The target is the Activator of Hsp90 ATPase homologue 1/2-like C-terminal domain-containing protein from Inquilinus.

Target sequence: MTAVSPVRASITVDVPPDRAFETFTGELGRWWPLAYTYAGAELDTAVIEPRAGGLWFERDRAGRETAWGEIRAWEPPSRLVLSFAVGADRQPEPEARASEVEIRFLPGGSGTRIELEHRDFERHGDGAGKLRDGMASPQGWALILADFARYLRG

Starting binder, a minibinder of 73 residues: QVYESFDEYFRDLLERLIESAEDEEELFELFKEEIEEAGFPIAPPGGNEENLRFIFNYYLKKFFPDYLFRRRR

The two are predicted to dock like this:
């Protein structure tokens, strides 16, 4: 019923698309902000499985895994589509309630323009607008991408 | 305001709130309110009060380690 506009964010990094894609997906647990995990201090790692039908998830030091969603498209080096199965109440949700995050890795000069679109927030139900607004804020996807870019620079 | 890292964001937030709070409990409640009102999840995917308090304590200790010695509970 209630439409919720998508969030768009982008950043430019100084590595080619295959390096950006590989680092983004293959080193998730090294760059993903600790503040944006269920495990917090107990985080062991976070993972993007490199295939459509795989999961993206975190694992704590006790070995407990918590899924964030699934991989809807795996098209290295240029495109990744994830479901976002985290509700407006910040609880894990079934896939039927998940929104969708699309990330494109576009060549530009010797670097990469990373473009992110987070859409379908209305699937989360009540509170979808507030979740969307949080992800659209300077503290949302924009800051997550800034942390990734900083990680890449070393 | 545009920030270059989560460290910078949380430092600036706590710096602003410290002068408003009577004690650490009120500081945490102001911190929680600010994060929740902005619609910014403290621990996406999915935050909870336990993770929020961890982040609060982590950054308070990191950037304002003398806070507890300067204020009464």
């Amino acid at each position: 019923m209630t439409a919720v506009s998508p969030v768009r964010a982008s950043i430019t990094v100084d590595v080619p698309p295959d390096r950006a894609f590989e680092t983004f997906t293959g080193e998730l647990g090294r760059w993903w902000p600790l503040a944006y995990t269920y495990a917090g201090a107990e985080l062991d790692t976070a993972v993007i499985e490199p295939r459509a039908g795989g999961l993206w998830f975190e694992r704590d030091r006790a070995g407990r895994e918590t899924a964030w969603g699934e991989i809807r498209a795996w098209e290295p080096p240029s495109r990744l589509v994830l479901s976002f199965a985290v509700g407006a109440d910040r609880q894990p949700e079934p896939e039927a309630r998940a929104s969708e995050v699309e990330i494109r890795f576009l060549p530009g000069g010797s670097g990469t323009r990373i473009e992110l679109e987070h859409r379908d927030f209305e699937r989360h139900g009540d509170g979808a607008g507030k979740l969307r607004d949080g992800m659209a804020s300077p503290q949302g996807w924009a800051l997550i991408l800034a942390d990734f870019a900083r990680y890449l620079r070393g | 305001q545009v920030y270059e890292s989560f460290d910078e964001y949380f430092r600036d937030l706590l710096e602003r709130l410290i002068e408003s709070a009577e004690d650490e409990e009120e500081l945490f409640e102001l911190f929680k309110e600010e994060i929740e009102e902005a619609g910014f999840p403290i621990a996406p995917p999915g935050g909870n009060e336990e993770n929020l308090r961890f982040i609060f304590n982590y950054y308070l200790k990191k950037f304002f380690p003398d806070y507890l010695f300067r204020r009464r509970r």

Structures and binding changes alike are computed, not measured: they follow how a structure prediction model rates each variant's interface, and whether any of these designs really binds is unknown.

What happens when two neighboring loop residues of the starting binder become larger and more polar, as G39N/F40Y?

Predicted binding is unchanged, so the starting design remains the running best. It has no reliably placed interface, so the old contacts of G39 and F40 can't be stated. In the mutant, the side chain of N39 hydrogen-bonds to the backbone of the target's K130 and lies against that residue. Y40 rests on the target's Q139, while its own backbone hydrogen-bonds to the target's R90. Y40 keeps the aromatic ring of F40, which may be why this exchange is tolerated.

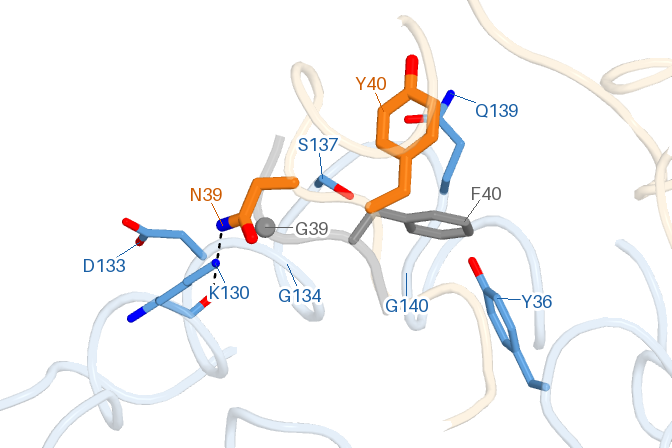
G39N/F40Y in close-up, with the old side chains gray, the new ones orange and the target's residues, including K130, S137 and Q139, blue. Here and below, any dashes link polar atoms that lie close in one sampled model; the text follows the consensus of the predictions, so the two can differ.

How does the binder respond to Y3F/Y9K, one replacement in the loop before helix 1 and one within that helix?

The mutant is predicted to bind worse, and neither replacement is kept. No dependable contacts can be given for either residue, before or after. Y3F only removes a hydroxyl, whereas Y9K trades an aromatic ring for a positive charge. The second is the more drastic change, but the pair can't be separated.

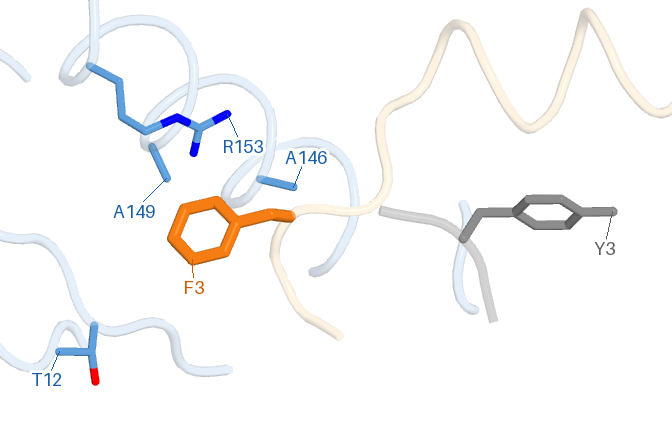
Y3F in close-up, the old binder laid onto the new pose, with the target's T12, A146, A149 and R153.

What does F10S/G46L do, making helix 1 more polar and a loop glycine greasy?

Predicted binding is reduced, and the starting design stays in place. Its pose is still unsettled, as is the mutant's, so no contact explains the drop. Serine lacks the large hydrophobic surface of phenylalanine, which may matter at position 10, though G46L could equally be responsible.

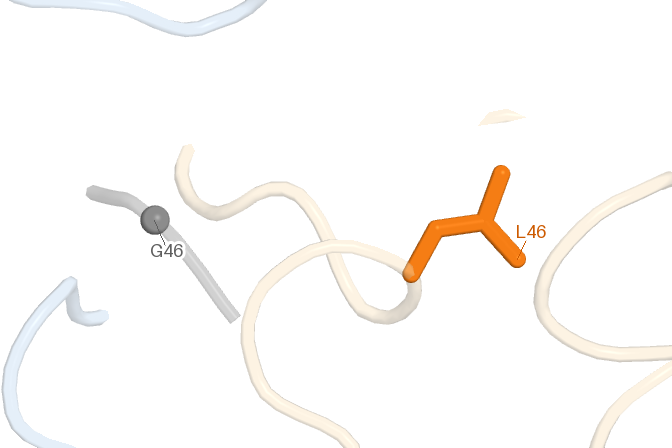
G46L in close-up, the old binder laid onto the new pose, with no target residue close enough to be drawn.

What if four residues change together, E37Y at helix 2 and P41A/I42E/P44V in the loop that follows?

Predicted binding holds level, and the running best does not change. The model finds no trustworthy placement for any of the four residues, old or new. I42E puts a charge where a greasy side chain was, while E37Y removes one, so opposing effects could be hidden in the total. Nothing here shows what any one replacement does.

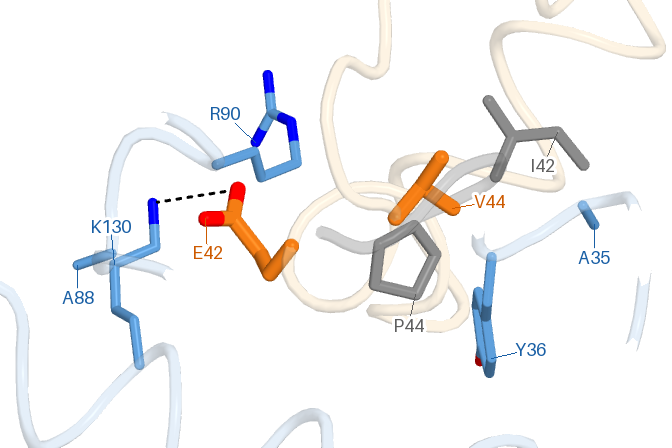
I42E and P44V in close-up, the old binder laid onto the new pose, with the target's A35, Y36, A88, R90 and K130.

And F40K alone, which gives that loop position a positive charge?

This mutant is predicted to bind more weakly and is set aside. The contacts are unresolved on both sides of the change. Lysine gives up the aromatic ring that F40Y preserved, and that loss is a plausible reason for the different outcomes, although F40Y was tried only alongside G39N.

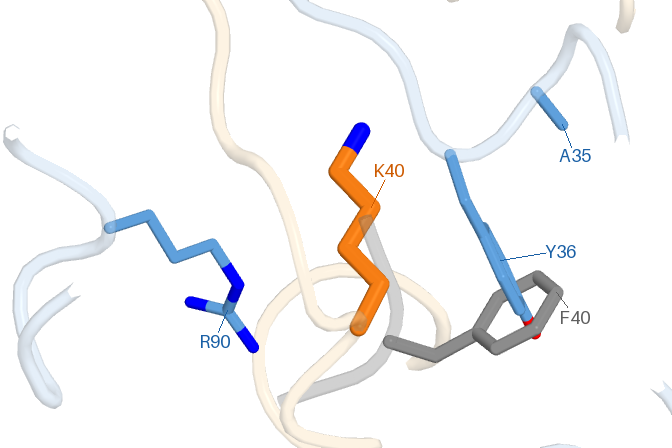
F40K in close-up, the old binder laid onto the new pose, with the target's A35, Y36 and R90.

Can E4K/E36L/E37L/G47L, which removes three acidic side chains and adds three leucines, do more for the starting design?

Predicted binding is weaker, so none of the four is carried forward. Again there is no reliable interface to compare. The mutant loses negative charge and gains greasy surface at once, and either shift might contribute. The contacts can't say which.

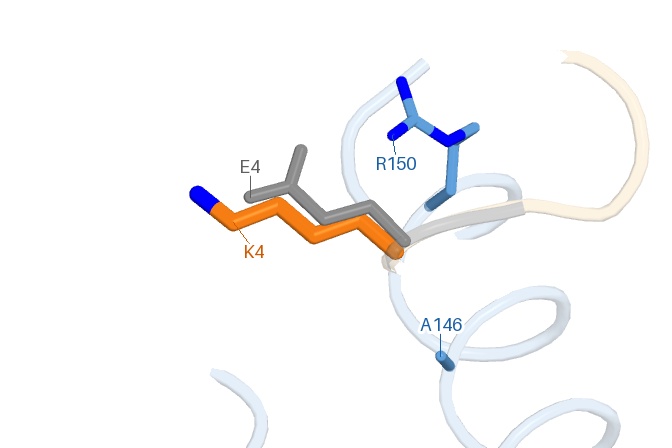
E4K in close-up, with the target's A146 and R150.

What does P41G do when it is the only change, replacing a loop proline with glycine?

Predicted binding is far stronger, and this mutant becomes the running best. P41 had no dependable placement, while G41 makes only light contact with the target's Y36 and R90. Such slender contacts hardly account for so large a gain. More likely, glycine's flexibility lets the loop settle against the target in a way that rigid proline resists. P41A, tried among other replacements, brought no such gain.

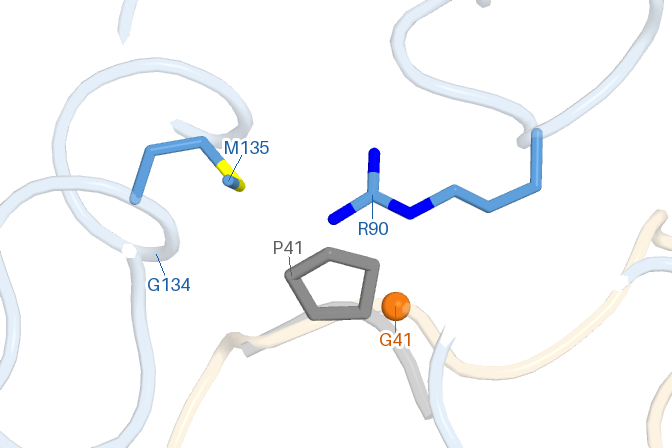
P41G in close-up, with the target's R90, G134 and M135.

With G41 in place, what follows from P44Y/P45M, which swaps two nearby loop prolines for longer side chains?

The mutant is predicted to bind better and is carried forward. P44 had only grazed the target's Y38 and R90, and P45 had rested on D89 and R90. Now Y44 pairs backbone to backbone with the target's A35, and its side chain hydrogen-bonds to R90 and lies against it. M45 reaches the target's Y36, T37, Y38, W68 and V86. Methionine's long, greasy side chain probably suits that largely hydrophobic patch, but the gain belongs to the pair.

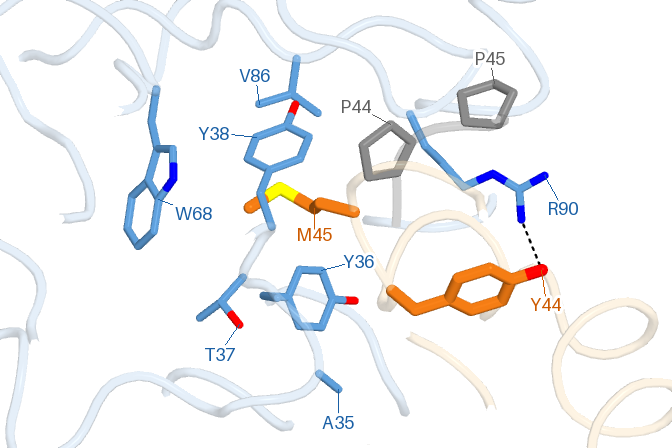
P44Y and P45M in close-up, the old binder laid onto the new pose, with the target's A35 to Y38, W68, V86 and R90.

How does the new running best take F10L/A43R/N51L/F54I, spread over helix 1, the loop and helix 3?

Predicted binding is much weaker, and all four are dropped. Before, F10 sat on the target's A35, A43 on Y36, and F54 on L34, G40 and A41, while the side chain of N51 hydrogen-bonded to the backbone of Y38. Afterward the model no longer places any of them with confidence. Leucine can't make the hydrogen bond of N51, one likely cost among several that can't be told apart.

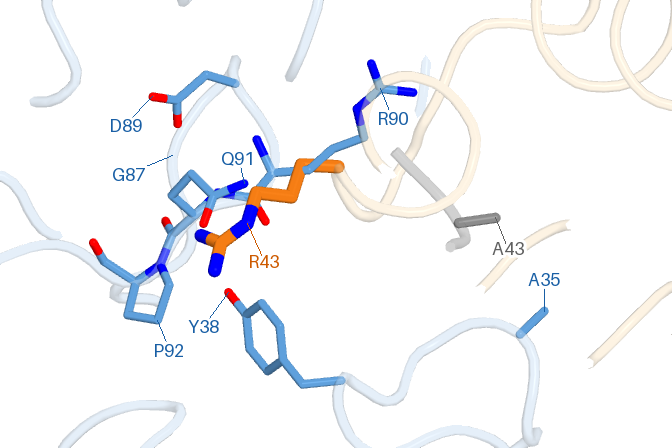
A43R in close-up, the variant laid onto the earlier design's pose, with the target's A35, Y38, G87, D89, R90, Q91 and P92.

What becomes of F6L/N51E, one replacement in helix 1 and one in helix 3?

It is predicted to bind far more weakly, and the running best stands. F6 had nestled among the target's P33, Y36, L143, I144 and D147, with its backbone hydrogen-bonded to D147, and N51 had held the backbone of Y38. Both sets of contacts become uncertain. Leucine is greasy but lacks phenylalanine's ring, which may fill this pocket less well; N51E could be just as much to blame.

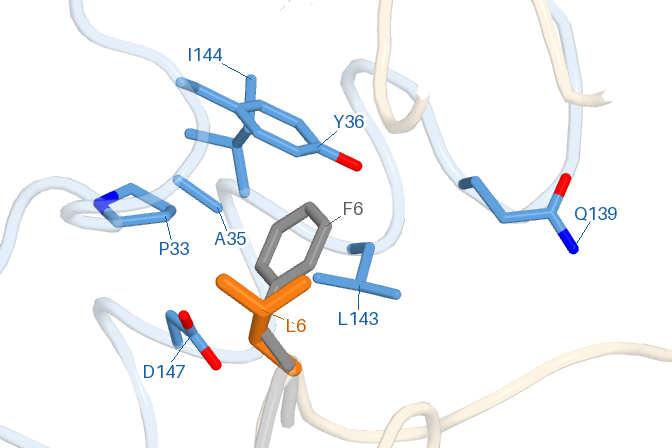
F6L in close-up, with the target's P33, A35, Y36, Q139, L143, I144 and D147.

Does F6L look any different in other company, as F6L/I42M/A43V/I55F?

Predicted binding is again greatly reduced, and nothing is kept. Besides the contacts of F6, the running best had I42 brushing the target's Y36, A43 lying on Y36, and I55 on L34 and A35. None is placed reliably in the mutant. All four replacements are hydrophobic, so a change in polarity is no explanation; size and shape are likelier. F6L is shared with the previous mutant, but neither isolates it.

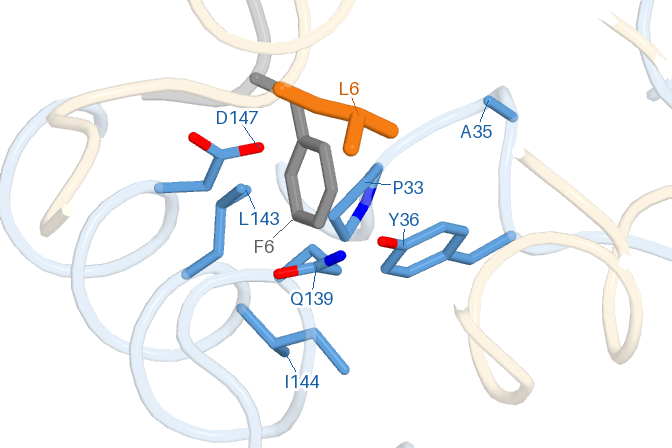
F6L, here as part of the four-residue mutant, with the target's P33, A35, Y36, Q139, L143, I144 and D147.

What does the small replacement A43S do by itself in the loop?

Predicted binding is much weaker, and A43 stays. A43 had lain on the target's Y36, whereas S43 only skims R90, and F40 moves onto Y36 instead. Serine's polar hydroxyl may be less at ease against that aromatic residue when it has no hydrogen bond to make.

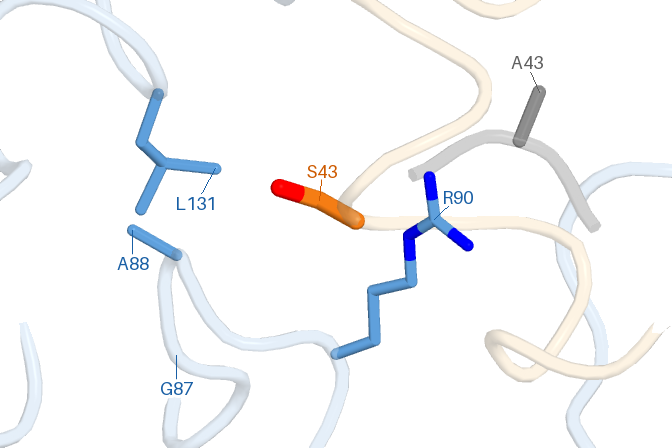
A43S in close-up, the old binder laid onto the new pose, with the target's G87, A88, R90 and L131.

How does S5N/Y58F fare, with one residue near the start of helix 1 and the other in helix 3?

The mutant is predicted to bind much worse and goes no further. Yet the contacts look sound: S5 had lightly met the target's L143, D147 and R150, N5 lies against R150, and position 58 rests on L34 either way. These contacts don't explain the drop.

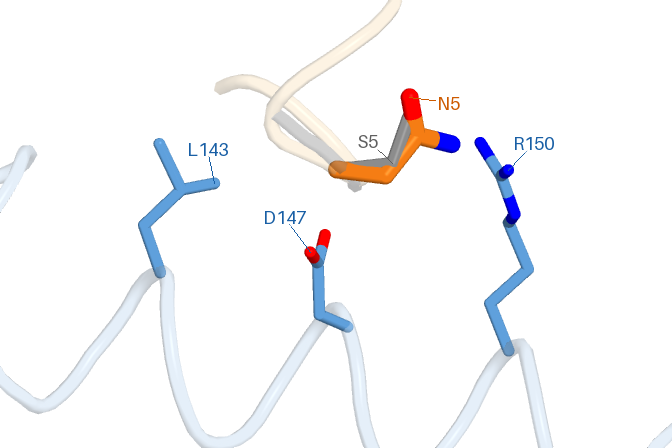
S5N in close-up, with the target's L143, D147 and R150.

And Y58W alone, which puts a bulkier aromatic side chain on helix 3?

Predicted binding falls sharply, and Y58 is retained. Y58 had rested on the target's L34, but W58 has no dependable placement. Tryptophan may simply be too large here. The smaller F58 did no better, though it came with S5N.

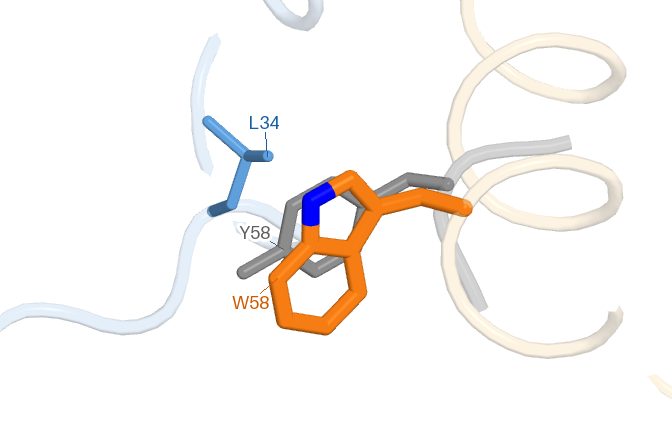
Y58W in close-up, with the target's L34.

What if A43S returns with partners, as I42A/A43S/Y44P in the loop and L52R in helix 3?

Predicted binding is improved, and all four replacements join the running best. A42 lies on the target's F84, where I42 had only brushed Y36. The side chain of S43 now hydrogen-bonds to the backbone of A35 and keeps A43's contact with Y36. P44 gives up Y44's bonds to A35 and R90 but covers Y36, T37 and Y38, and the backbone of G46 gains a hydrogen bond to R90. Position 52 has no steady contact before or after. S43's new hydrogen bond may be what makes serine acceptable here, though the gain belongs to the group.

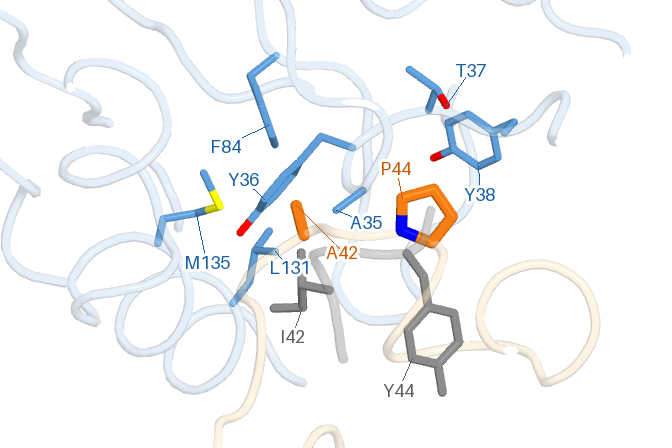
I42A and Y44P in close-up, with the target's A35, Y36, T37, Y38, F84, L131 and M135.

What does G47V add or remove, turning a loop glycine into a small greasy residue?

It is predicted to bind more tightly and is carried forward. G47 had only touched the target's R90; V47 lies firmly against it. F6 also gains contact with A35, while the backbone hydrogen bond from G46 to R90 is lost. Valine's extra hydrophobic surface probably outweighs that loss.

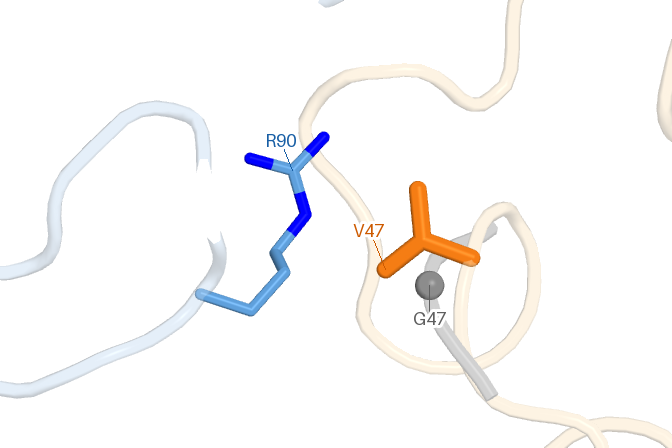
G47V in close-up, with the target's R90.

Does N57E, a new negative charge on helix 3, matter?

Predicted binding is unchanged, and N57 is kept. Neither side chain has a steady contact with the target, which fits the lack of effect.

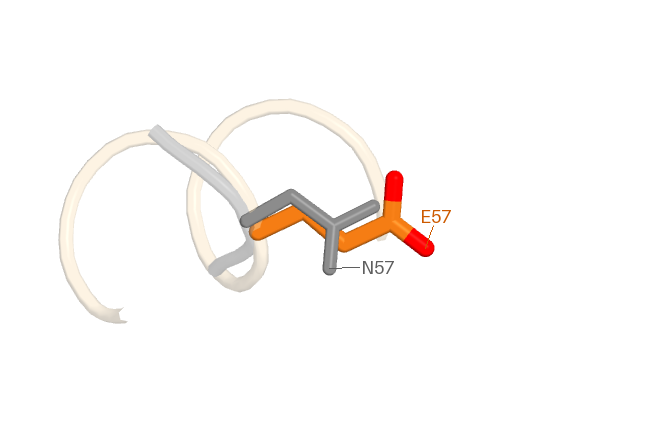
N57E in close-up, with no target residue close enough to be drawn.

How do the neighboring loop replacements A42G/S43N behave?

Predicted binding is weaker, and the running best is left as it was. A42 had rested on the target's G134 and M135; G42 only grazes A88, R90 and L131. S43 had bonded through its side chain to the backbone of A35 and through its own backbone to R90, while lying on Y36. N43 instead hydrogen-bonds to Y36 and lies on Y36 and G134. The mutant gains a backbone hydrogen bond from F40 to R90 and one from the side chain of N51 to the backbone of T37, but F6 and M45 both leave A35. Glycine has no side chain to replace A42's hydrophobic contact, a likely part of the cost.

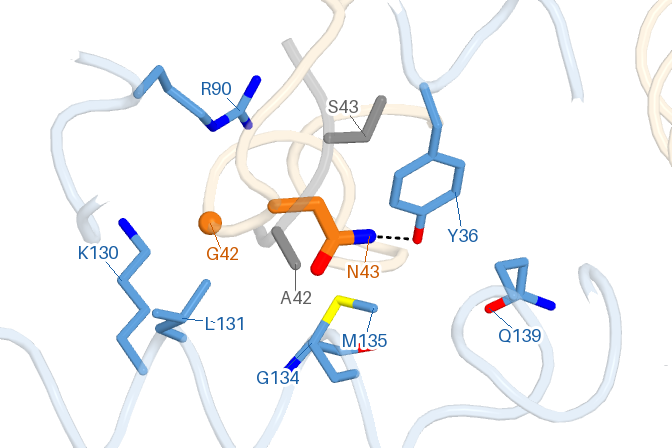
A42G and S43N in close-up, with the target's Y36, R90, K130, L131, G134, M135 and Q139.

Which design is the overall best? It is the G47V mutant, predicted to bind far more strongly than the starting design, from which it differs by P41G/I42A/A43S/P45M/G47V/L52R; position 44 is proline again.

Final binder sequence: QVYESFDEYFRDLLERLIESAEDEEELFELFKEEIEEAGFGASPMGVNEENRRFIFNYYLKKFFPDYLFRRRR

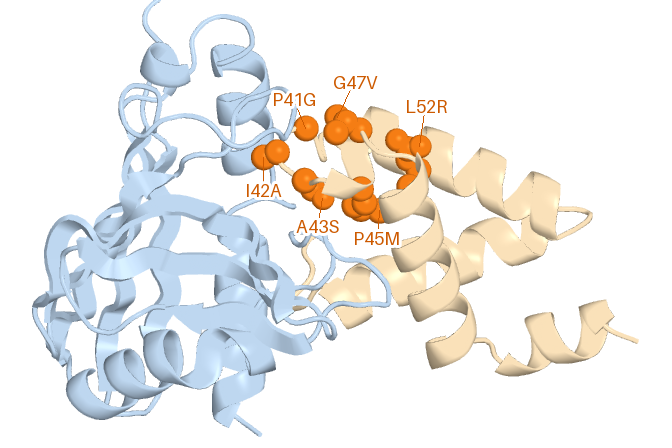
The whole final complex, with the target pale blue, the binder pale orange and the side chains that differ from the start shown as orange spheres.

So what does this target want from a binder? The predictions favor a greasy, aromatic face on the helices. F6 sits among the target's P33, A35, Y36, L143 and I144, F10 on A35, and F54, I55 and Y58 around L34. Y58W is costly by itself; replacements at 6, 10, 54 and 55 were tried only in groups, so their separate worth is likely but unproven. N51 should probably stay, since its side chain holds the backbone of the target's Y38, and both mutants that replace it are much weaker.

In the loop, the clearest single gains are G41, where flexibility seems to matter, and V47, which covers the target's R90. Position 40 favors an aromatic residue over lysine. Position 42 appears to suit a small greasy side chain, and 45 a long one. Serine at 43 depends on its surroundings: it is harmful alone beside I42 and Y44, but acceptable once it can bond to the backbone of A35. Position 44 accepts tyrosine or proline, each with different neighbors.

What the predictions advise against is a bulkier residue at 58, a positive charge at 40 and, with less certainty, trimming the aromatic residues of helix 1. Position 57, which doesn't touch the target, offers little to gain.